# Side-chain choices in a minibinder for a TetR family regulator

The target is a TetR family transcriptional regulator from Alphaproteobacteria.

Target sequence: MPRPRSISDEALLDAALGLMARTGPEGLSFAALSSASGLAPATLVQRFGSRDRLMEAALLRAWDRLDAETAAADADCPVTPQGAVALLVRLSGAPDGPDTHGEGLLLLREDFRRPVLRARGAAWGTALATALGRRIAPGNPKSVALGRLMASQWQGAVIWWGFSRTGTLAETVSAELSAWLRLTARA

Starting binder sequence: MTREELEELWMELLIEFGNAIQPKSTKYREALYRGGGEEAEEAKRDFDEMVRFYFRRLNEVSREIDR

Here is the predicted structure of the unmutated complex.
Amino acid sequence: MPRPRSISDEALLDAALGLMARTGPEGLSFAALSSASGLAPATLVQRFGSRDRLMEAALLRAWDRLDAETAAADADCPVTPQGAVALLVRLSGAPDGPDTHGEGLLLLREDFRRPVLRARGAAWGTALATALGRRIAPGNPKSVALGRLMASQWQGAVIWWGFSRTGTLAETVSAELSAWLRLTARA
Amino acid sequence: MTREELEELWMELLIEFGNAIQPKSTKYREALYRGGGEEAEEAKRDFDEMVRFYFRRLNEVSREIDR
């Protein structure tokens, strides 16, 4: 690992995300990022300006990665109702997927506090609803609305699993969304 | 295999895939925390290889179900 060259902004933002995943947003500082990256704190201040701007840049990077993961899952999963369940299972365990238990909730709070991050979440929600809808209700004029209902059920399943911890998250998401499809989706 | 057996196999593969994600995602996040570099790139390749393996299998079974 040579460090005589500069580290990219993307690599530094990834390190910041990793730090916050361990310690929550309160653990993010230029000193902590300096320790993780090997760059002097003054260099990091020069690049990002302030802790607040570093936080926002890191969270925007996380949305970029989640958008990419969602697009990849949309490309890979069969266009069938079962493929919609597979898409949600894939996102449930992904590095930037929902983590509603522990430090992930503190990061989500930061997403809600900032208009630019809320806009990214809303856009992601629309992309997800579209991907699910074309799998569970192809050709239906309500397909995006139905996809959004499935996404809401998914978030609910993740939340309740966080309280119960019965079985794995994958088992819970698979079972609950498959059951939801049997009760509501067109066979 | 019957359609019912194929559907059961597909669900078993999906659950197996979902359970494999968590440890590899954790390894990748920890590598990023430690400063990234080759460790993180290797962890990402490992994660992507696992995803390709499972989706190849899932899609093969899905095509058999649709026959």

All structures and binding outcomes here are predicted from computer models of the complex, not measured.

## 1. Asn19Leu

The starting design is our first baseline. Asn19, on the binder's first helix, rests against target Thr168 and hydrogen-bonds to it. In the model, Asn19Leu renders the binder less sticky toward the target.

No reliable bound arrangement emerges, so the reason must be inferred. Leucine's side chain cannot hydrogen-bond, and it probably gives up a polar contact without supplying another. Asn19 stays.

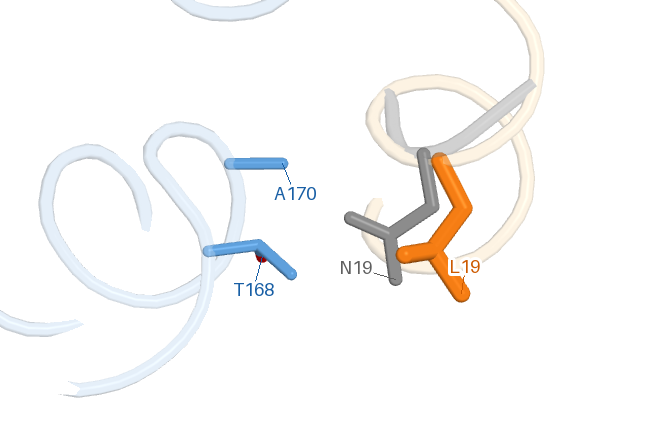
Asn19Leu on the baseline's pose near target Thr168 and Ala170, with the old side chain gray, the new one orange and target residues blue. Dashes in these pictures mark polar contacts in a single prediction; a bond that most other predictions lack is treated as absent in the text.

## 2. Leu14Phe, Ile21Asn and Val51Leu

On the binder's first helix, Leu14 lies against target Val85, Ala86 and Val89, and Ile21 against target Arg90 and Gly93. Val51, on its second helix, grazes Arg90. Consider the three mutations together: predicted affinity is lowered relative to the baseline.

The new contacts are uncertain. Phenylalanine may crowd the patch that leucine fits, but no single mutation can be blamed. None is kept.

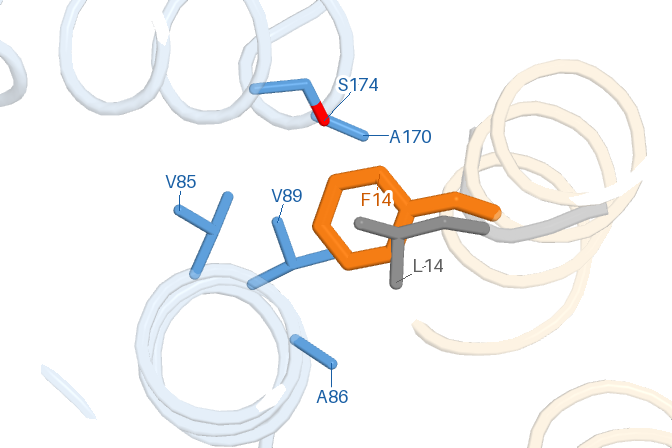
Leu14Phe on the baseline's pose, with target Val85, Ala86 and Val89.

## 3. Asn19Gln and Leu32Phe

Binder Asn19 hydrogen-bonds to target Thr168, while Leu32, farther along the same binder helix, touches target Asp14. In silico, Asn19Gln with Leu32Phe should lower affinity.

The model cannot place this candidate with confidence. Both side chains grow, and glutamine's extra methylene may carry its amide past the threonine. The baseline stands.

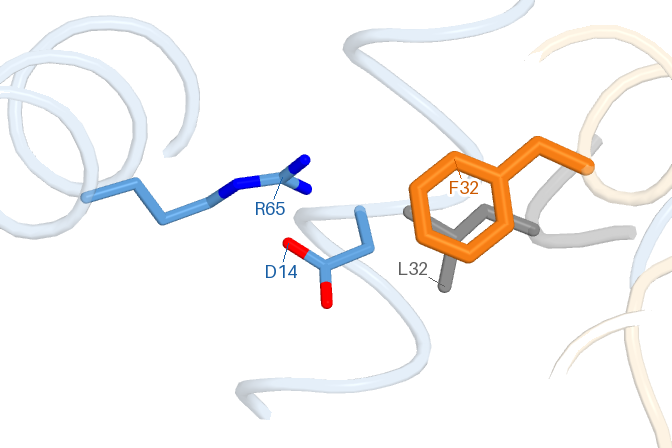
Leu32Phe beside target Asp14 and Arg65.

## 4. Gly18Asn and Tyr33Phe

Binder Gly18 brushes target Val89 and Ala170. Binder Tyr33 sits against target Gly18, Leu19 and Arg22, hydrogen-bonding to the arginine. Carrying both mutations, the candidate is expected to bind more weakly than the baseline.

Its placement is unresolved. Asparagine adds bulk where space may be tight, and phenylalanine lacks tyrosine's hydroxyl. Either could matter, and both are dropped.

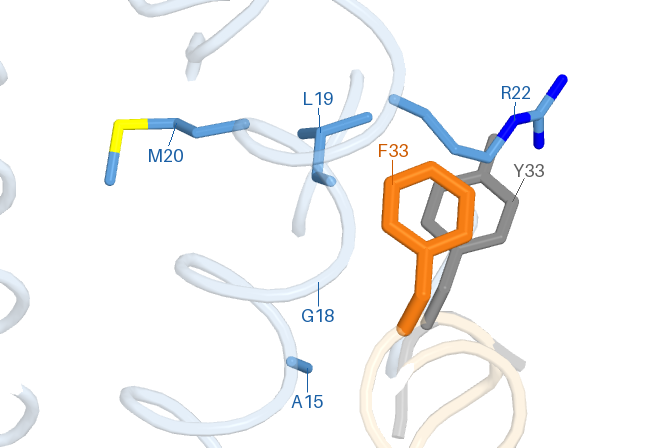
Tyr33Phe on the baseline's pose, with target Gly18, Leu19 and Arg22.

## 5. Glu30Asp and Phe55Val

Binder Glu30 just reaches target Arg22. Phe55, on the binder's second helix, covers target Asp76, Cys77 and Arg90. Glu30Asp with Phe55Val: a worse binder, by prediction.

There is no dependable complex to inspect. Both side chains shorten, and valine, which also suits helices less well, may fall short of the surface that phenylalanine reaches. Neither mutation is retained.

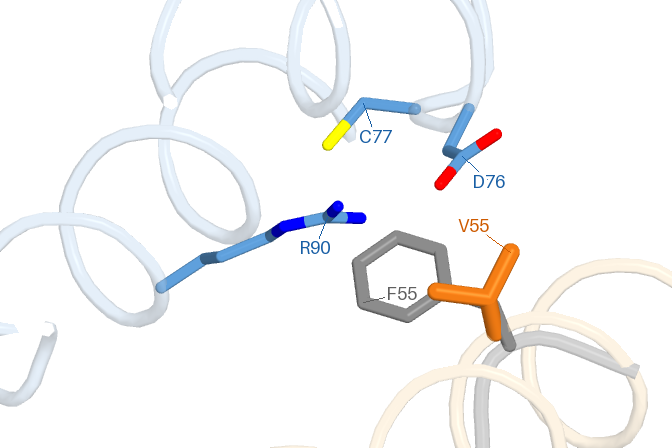
Phe55Val on the baseline's pose, with target Asp76, Cys77 and Arg90.

## 6. Glu16Arg and Glu30Ile

These glutamates on the binder's first helix are peripheral: Glu16 has no lasting target contact, and Glu30 only skims target Arg22. When binding is computed for this candidate, it binds less strongly than the baseline.

The contacts do not explain this result, and the model settles on no clear arrangement. Both glutamates remain.

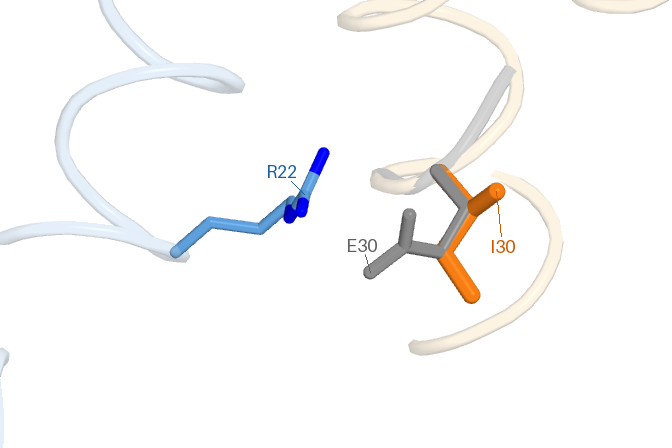
Glu30Ile on the baseline's pose, near target Arg22.

## 7. Tyr33Leu

Here binder Tyr33, which meets target Gly18, Leu19 and Arg22, changes alone. In the model, Tyr33Leu makes the binder less sticky toward the target.

Although the new geometry is uncertain, the loss belongs to this position. Hydrophobic character alone seems insufficient, since leucine offers neither the broad ring nor the hydroxyl. Tyrosine stays.

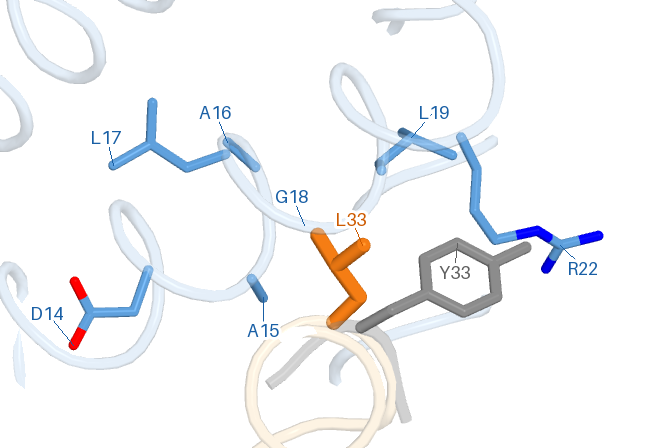
Tyr33Leu on the baseline's pose, with target Leu17, Gly18, Leu19 and Arg22.

## 8. Asn19Gln and Phe55Gly

Binder Asn19 engages target Thr168, and binder Phe55 lies over target Asp76, Cys77 and Arg90. Consider Asn19Gln with Phe55Gly: modelled affinity falls below that of the baseline.

No trustworthy complex results. Glycine removes the side chain and tends to loosen helices, though the glutamine may also contribute. The starting design remains the baseline.

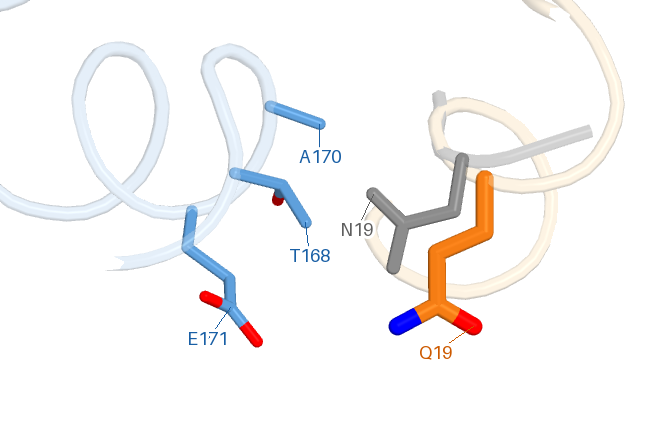
Asn19Gln on the baseline's pose, with target Thr168, Ala170 and Glu171.

## 9. Ile21Asn and Phe55Met

Binder Ile21 touches target Arg90 and Gly93, while binder Phe55 touches target Asp76, Cys77 and Arg90. In silico, Ile21Asn with Phe55Met should raise affinity greatly.

Asn21 hydrogen-bonds to the backbone of Arg90 and still meets Gly93. Met55 keeps Asp76 and Cys77 but leaves Arg90. Elsewhere, binder Phe17 gains target Val89, binder Asn59 gains target Pro78, and binder Tyr33 trades packing against target Arg22 for target Leu17. Flexible methionine may let the helices settle better than a rigid ring does, but this pair alone cannot assign credit. The candidate becomes the baseline.

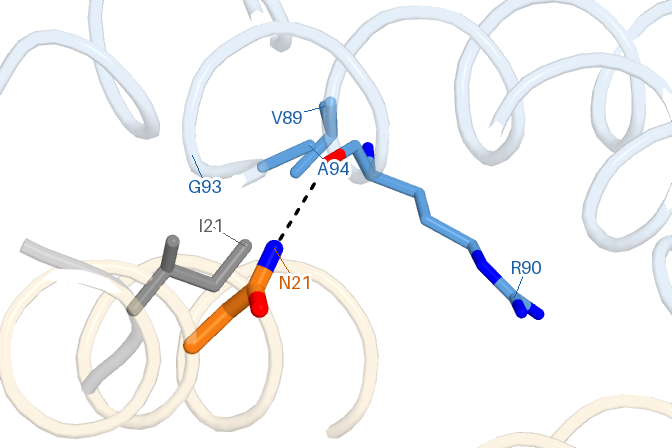
Ile21Asn among target Val89, Arg90, Gly93 and Ala94.

## 10. Asn21Ile

This mutation restores isoleucine where binder Asn21 bonds to the backbone of target Arg90 and touches target Gly93. Carrying Asn21Ile, the candidate is predicted to be a stronger binder than the baseline.

Ile21 lies against both residues. Binder Trp10 adds target Pro78 and Gly83, while binder Phe17 loses target Val89. Nonpolar packing here seems worth more than the hydrogen bond, perhaps because an amide must shed water to bind. This new baseline differs from the start only by Phe55Met, which isolates methionine as the source of the large predicted gain.

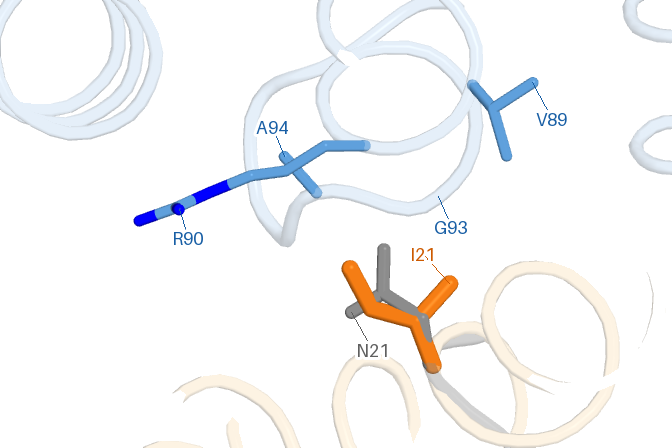
Asn21Ile among target Val89, Arg90, Gly93 and Ala94.

## 11. Ile15Ser, Arg29Val and Asn59Tyr

Binder Ile15 grazes target Glu171 and Ser174. Binder Arg29 rests on target Pro95 and bonds to its backbone, while binder Asn59 bonds to the backbone of target Asp76 and touches target Pro78. The three mutations together: a far worse binder in the prediction.

The bound geometry is unclear. Two hydrogen bonds to the target backbone are put at risk at once, which may explain the drop. The baseline is unchanged.

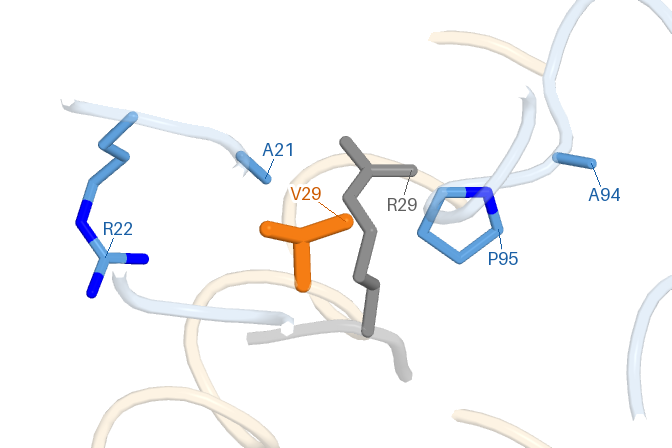
Arg29Val near target Ala21, Arg22, Ala94 and Pro95.

## 12. Leu14Ser and Phe17Ile

Binder Leu14 contacts target Ala86 and Val89, and binder Phe17, one turn along, contacts target Arg90. Assessed computationally, this candidate binds much less strongly than the baseline.

The model finds no convincing fit. Serine probably leaves a nonpolar patch uncovered, and isoleucine lacks a flat face to lay along arginine. Both are discarded.

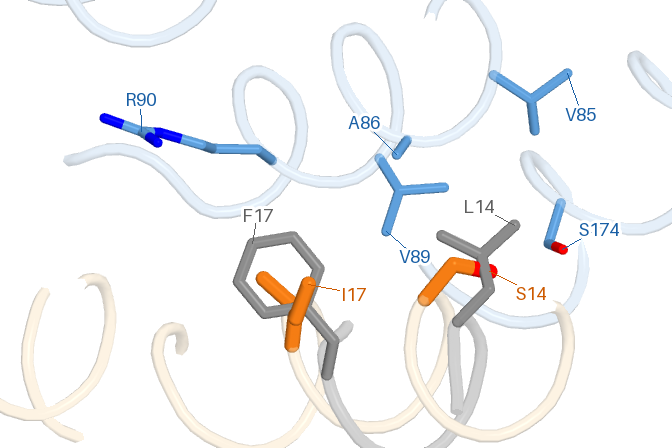
Leu14Ser and Phe17Ile with target Val85, Ala86, Val89 and Arg90.

## 13. Trp10Lys and Phe17Asn

Trp10, early in the binder's first helix, spans target Pro78, Gln82, Gly83 and Ala86. Binder Phe17 leans on target Arg90. In the model, Trp10Lys and Phe17Asn render the binder far less sticky.

New contacts cannot be assigned. Exchanging two aromatic rings for charged and polar groups likely sacrifices much buried nonpolar surface. Neither mutation carries forward.

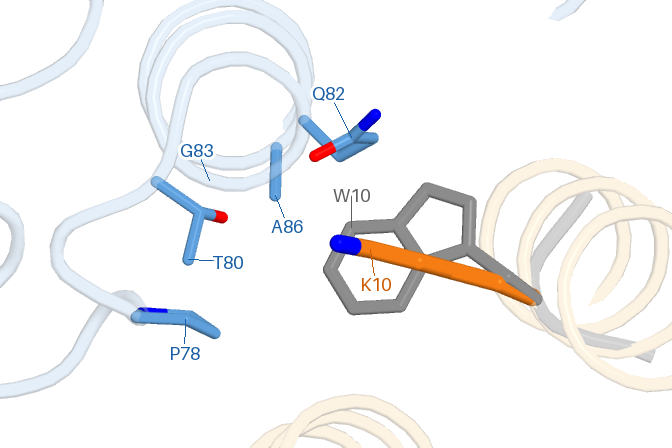
Trp10Lys on the baseline's pose, with target Pro78, Gln82, Gly83 and Ala86.

## 14. Trp10Phe, Leu14Val and Glu38Pro

Binder Trp10 covers target Pro78, Gln82, Gly83 and Ala86, and binder Leu14 meets target Ala86 and Val89. Glu38, in the binder's second helix, has no steady partner on the target. Consider all three mutations: predicted affinity is raised relative to the baseline.

Phe10 retains Pro78 and Gln82, Val14 retains both partners, and Pro38 makes no lasting contact. Binder Met11 now reaches target Gln82 and Val85, and binder Ile15 settles against target Ser174, although binder Leu32 loses target Asp14. Smaller hydrophobic residues may let their neighbors approach, but an effect of proline on the fold cannot be excluded. All three enter the baseline.

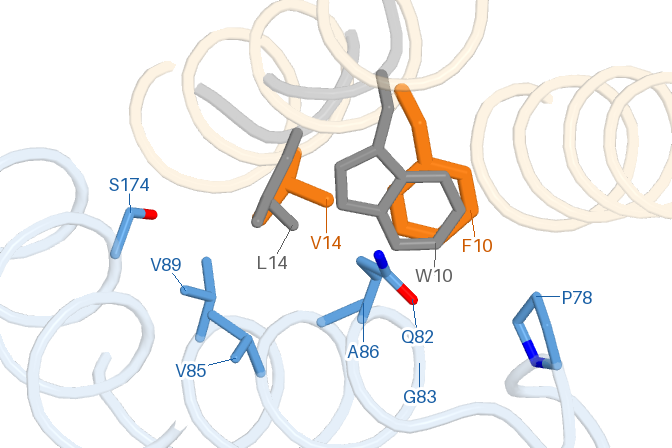
Trp10Phe and Leu14Val with target Pro78, Gln82, Val85, Ala86 and Val89.

## 15. Phe17Trp, Tyr33Leu and Lys44Glu

Binder Phe17 contacts target Arg90, binder Tyr33 contacts target Gly18, Leu19 and Arg22, and binder Lys44 lightly touches target Asp96. In silico, these mutations should lower affinity sharply.

No clear binding mode appears. Tyr33Leu is already unfavorable alone in candidate 7. In addition, tryptophan may be too bulky, and glutamate may repel Asp96. The baseline holds.

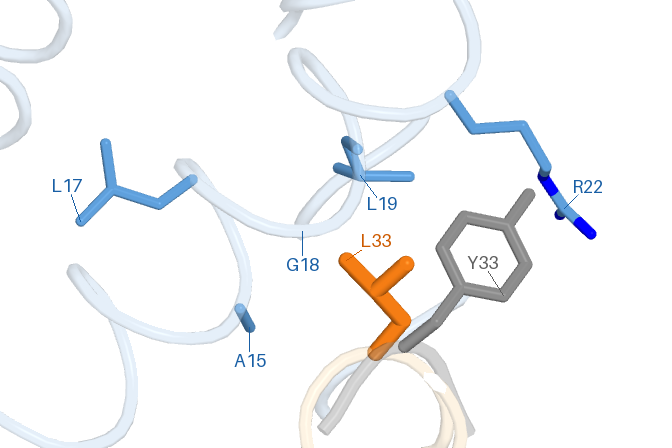
Tyr33Leu on the baseline's pose, near target Gly18, Leu19 and Arg22.

## 16. Asn19Gln

Binder Asn19 still touches and hydrogen-bonds to target Thr168. Carrying Asn19Gln alone, the candidate is expected to be a much weaker binder than the baseline.

Gln19 loses Thr168 and only brushes target Glu171. Binder Ile15 also loses target Ser174, and binder Phe47 loses target Ala94. The longer amide apparently gives up one partner without securing another, which may also contribute to the results for candidates 3 and 8. It is not kept.

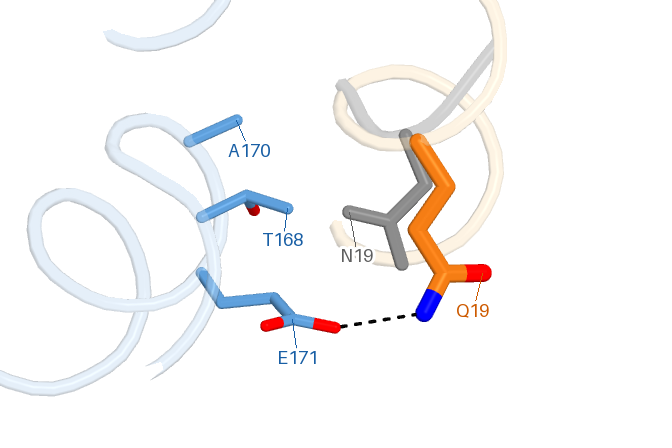
Asn19Gln near target Thr168, Ala170 and Glu171.

## 17. Asn19Arg and Phe47Tyr

Binder Asn19 bonds to target Thr168, and Phe47, on the binder's second helix, lies against target Ala94 and Pro95. Asn19Arg with Phe47Tyr: a far better binder, as modelled.

Arg19 leaves Thr168 for a salt bridge with target Glu171, a replacement that neither leucine nor glutamine can offer. Tyr47 keeps Pro95 and adds packing and a hydrogen bond with target Glu69. Binder Leu32 gains target Asp14 and Arg65, and binder Tyr33 gains target Leu17, while some contacts with target Arg90, Ala94 and Pro95 lapse. Each new side chain finds a carboxylate, so both plausibly help, though their shares are unknown. Both are kept.

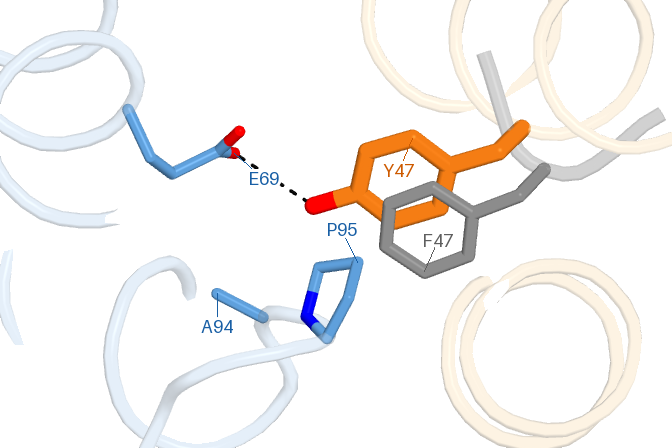
Phe47Tyr with target Glu69, Ala94 and Pro95.

## What this target wants from a binder

Candidate 17 is the best overall, with predicted binding far stronger than the start. It carries Trp10Phe, Leu14Val, Asn19Arg, Glu38Pro, Phe47Tyr and Phe55Met.

Final binder sequence: MTREELEELFMELVIEFGRAIQPKSTKYREALYRGGGPEAEEAKRDYDEMVRFYMRRLNEVSREIDR

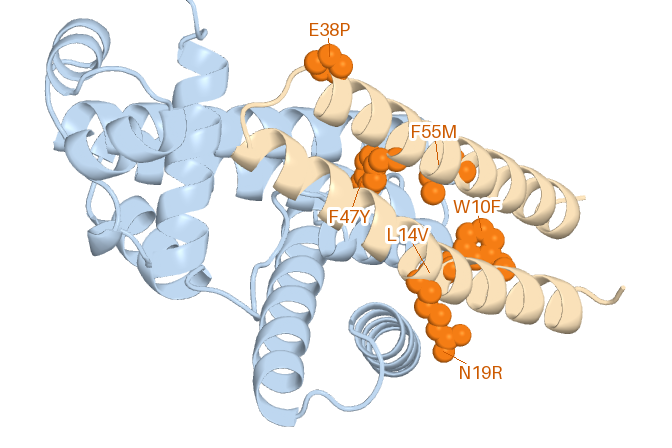
The whole final complex, with the target pale blue, the binder pale orange and side chains that differ from the start as orange spheres.

The predictions favor a nonpolar face on the binder's first helix. Phe10, Met11, Val14, Phe17 and Ile21 follow the target helix from Gln82 to Gly93, and moderate size appears sufficient at binder positions 10 and 14. Binder Ser25 bonds to the backbone of target Gly93, while binder Tyr28 and Arg29 meet target Pro95. Tyrosine is favored at binder position 33, against target Leu17, Gly18 and Ala21.

On the binder's second helix, the clearest preference is flexible Met55 against target Asp76 and Cys77, with binder Asn59 bonding to the Asp76 backbone. The predictions also favor, as a pair, binder Arg19 facing target Glu171 and binder Tyr47 facing target Glu69.

Single mutations argue against leucine or glutamine at binder position 19, asparagine at 21 and leucine at 33. Less certainly, combined mutations argue against polar residues at binder positions 10, 14 and 17, a bulky ring at 14, short side chains at 55, and replacing Arg29 or Asn59.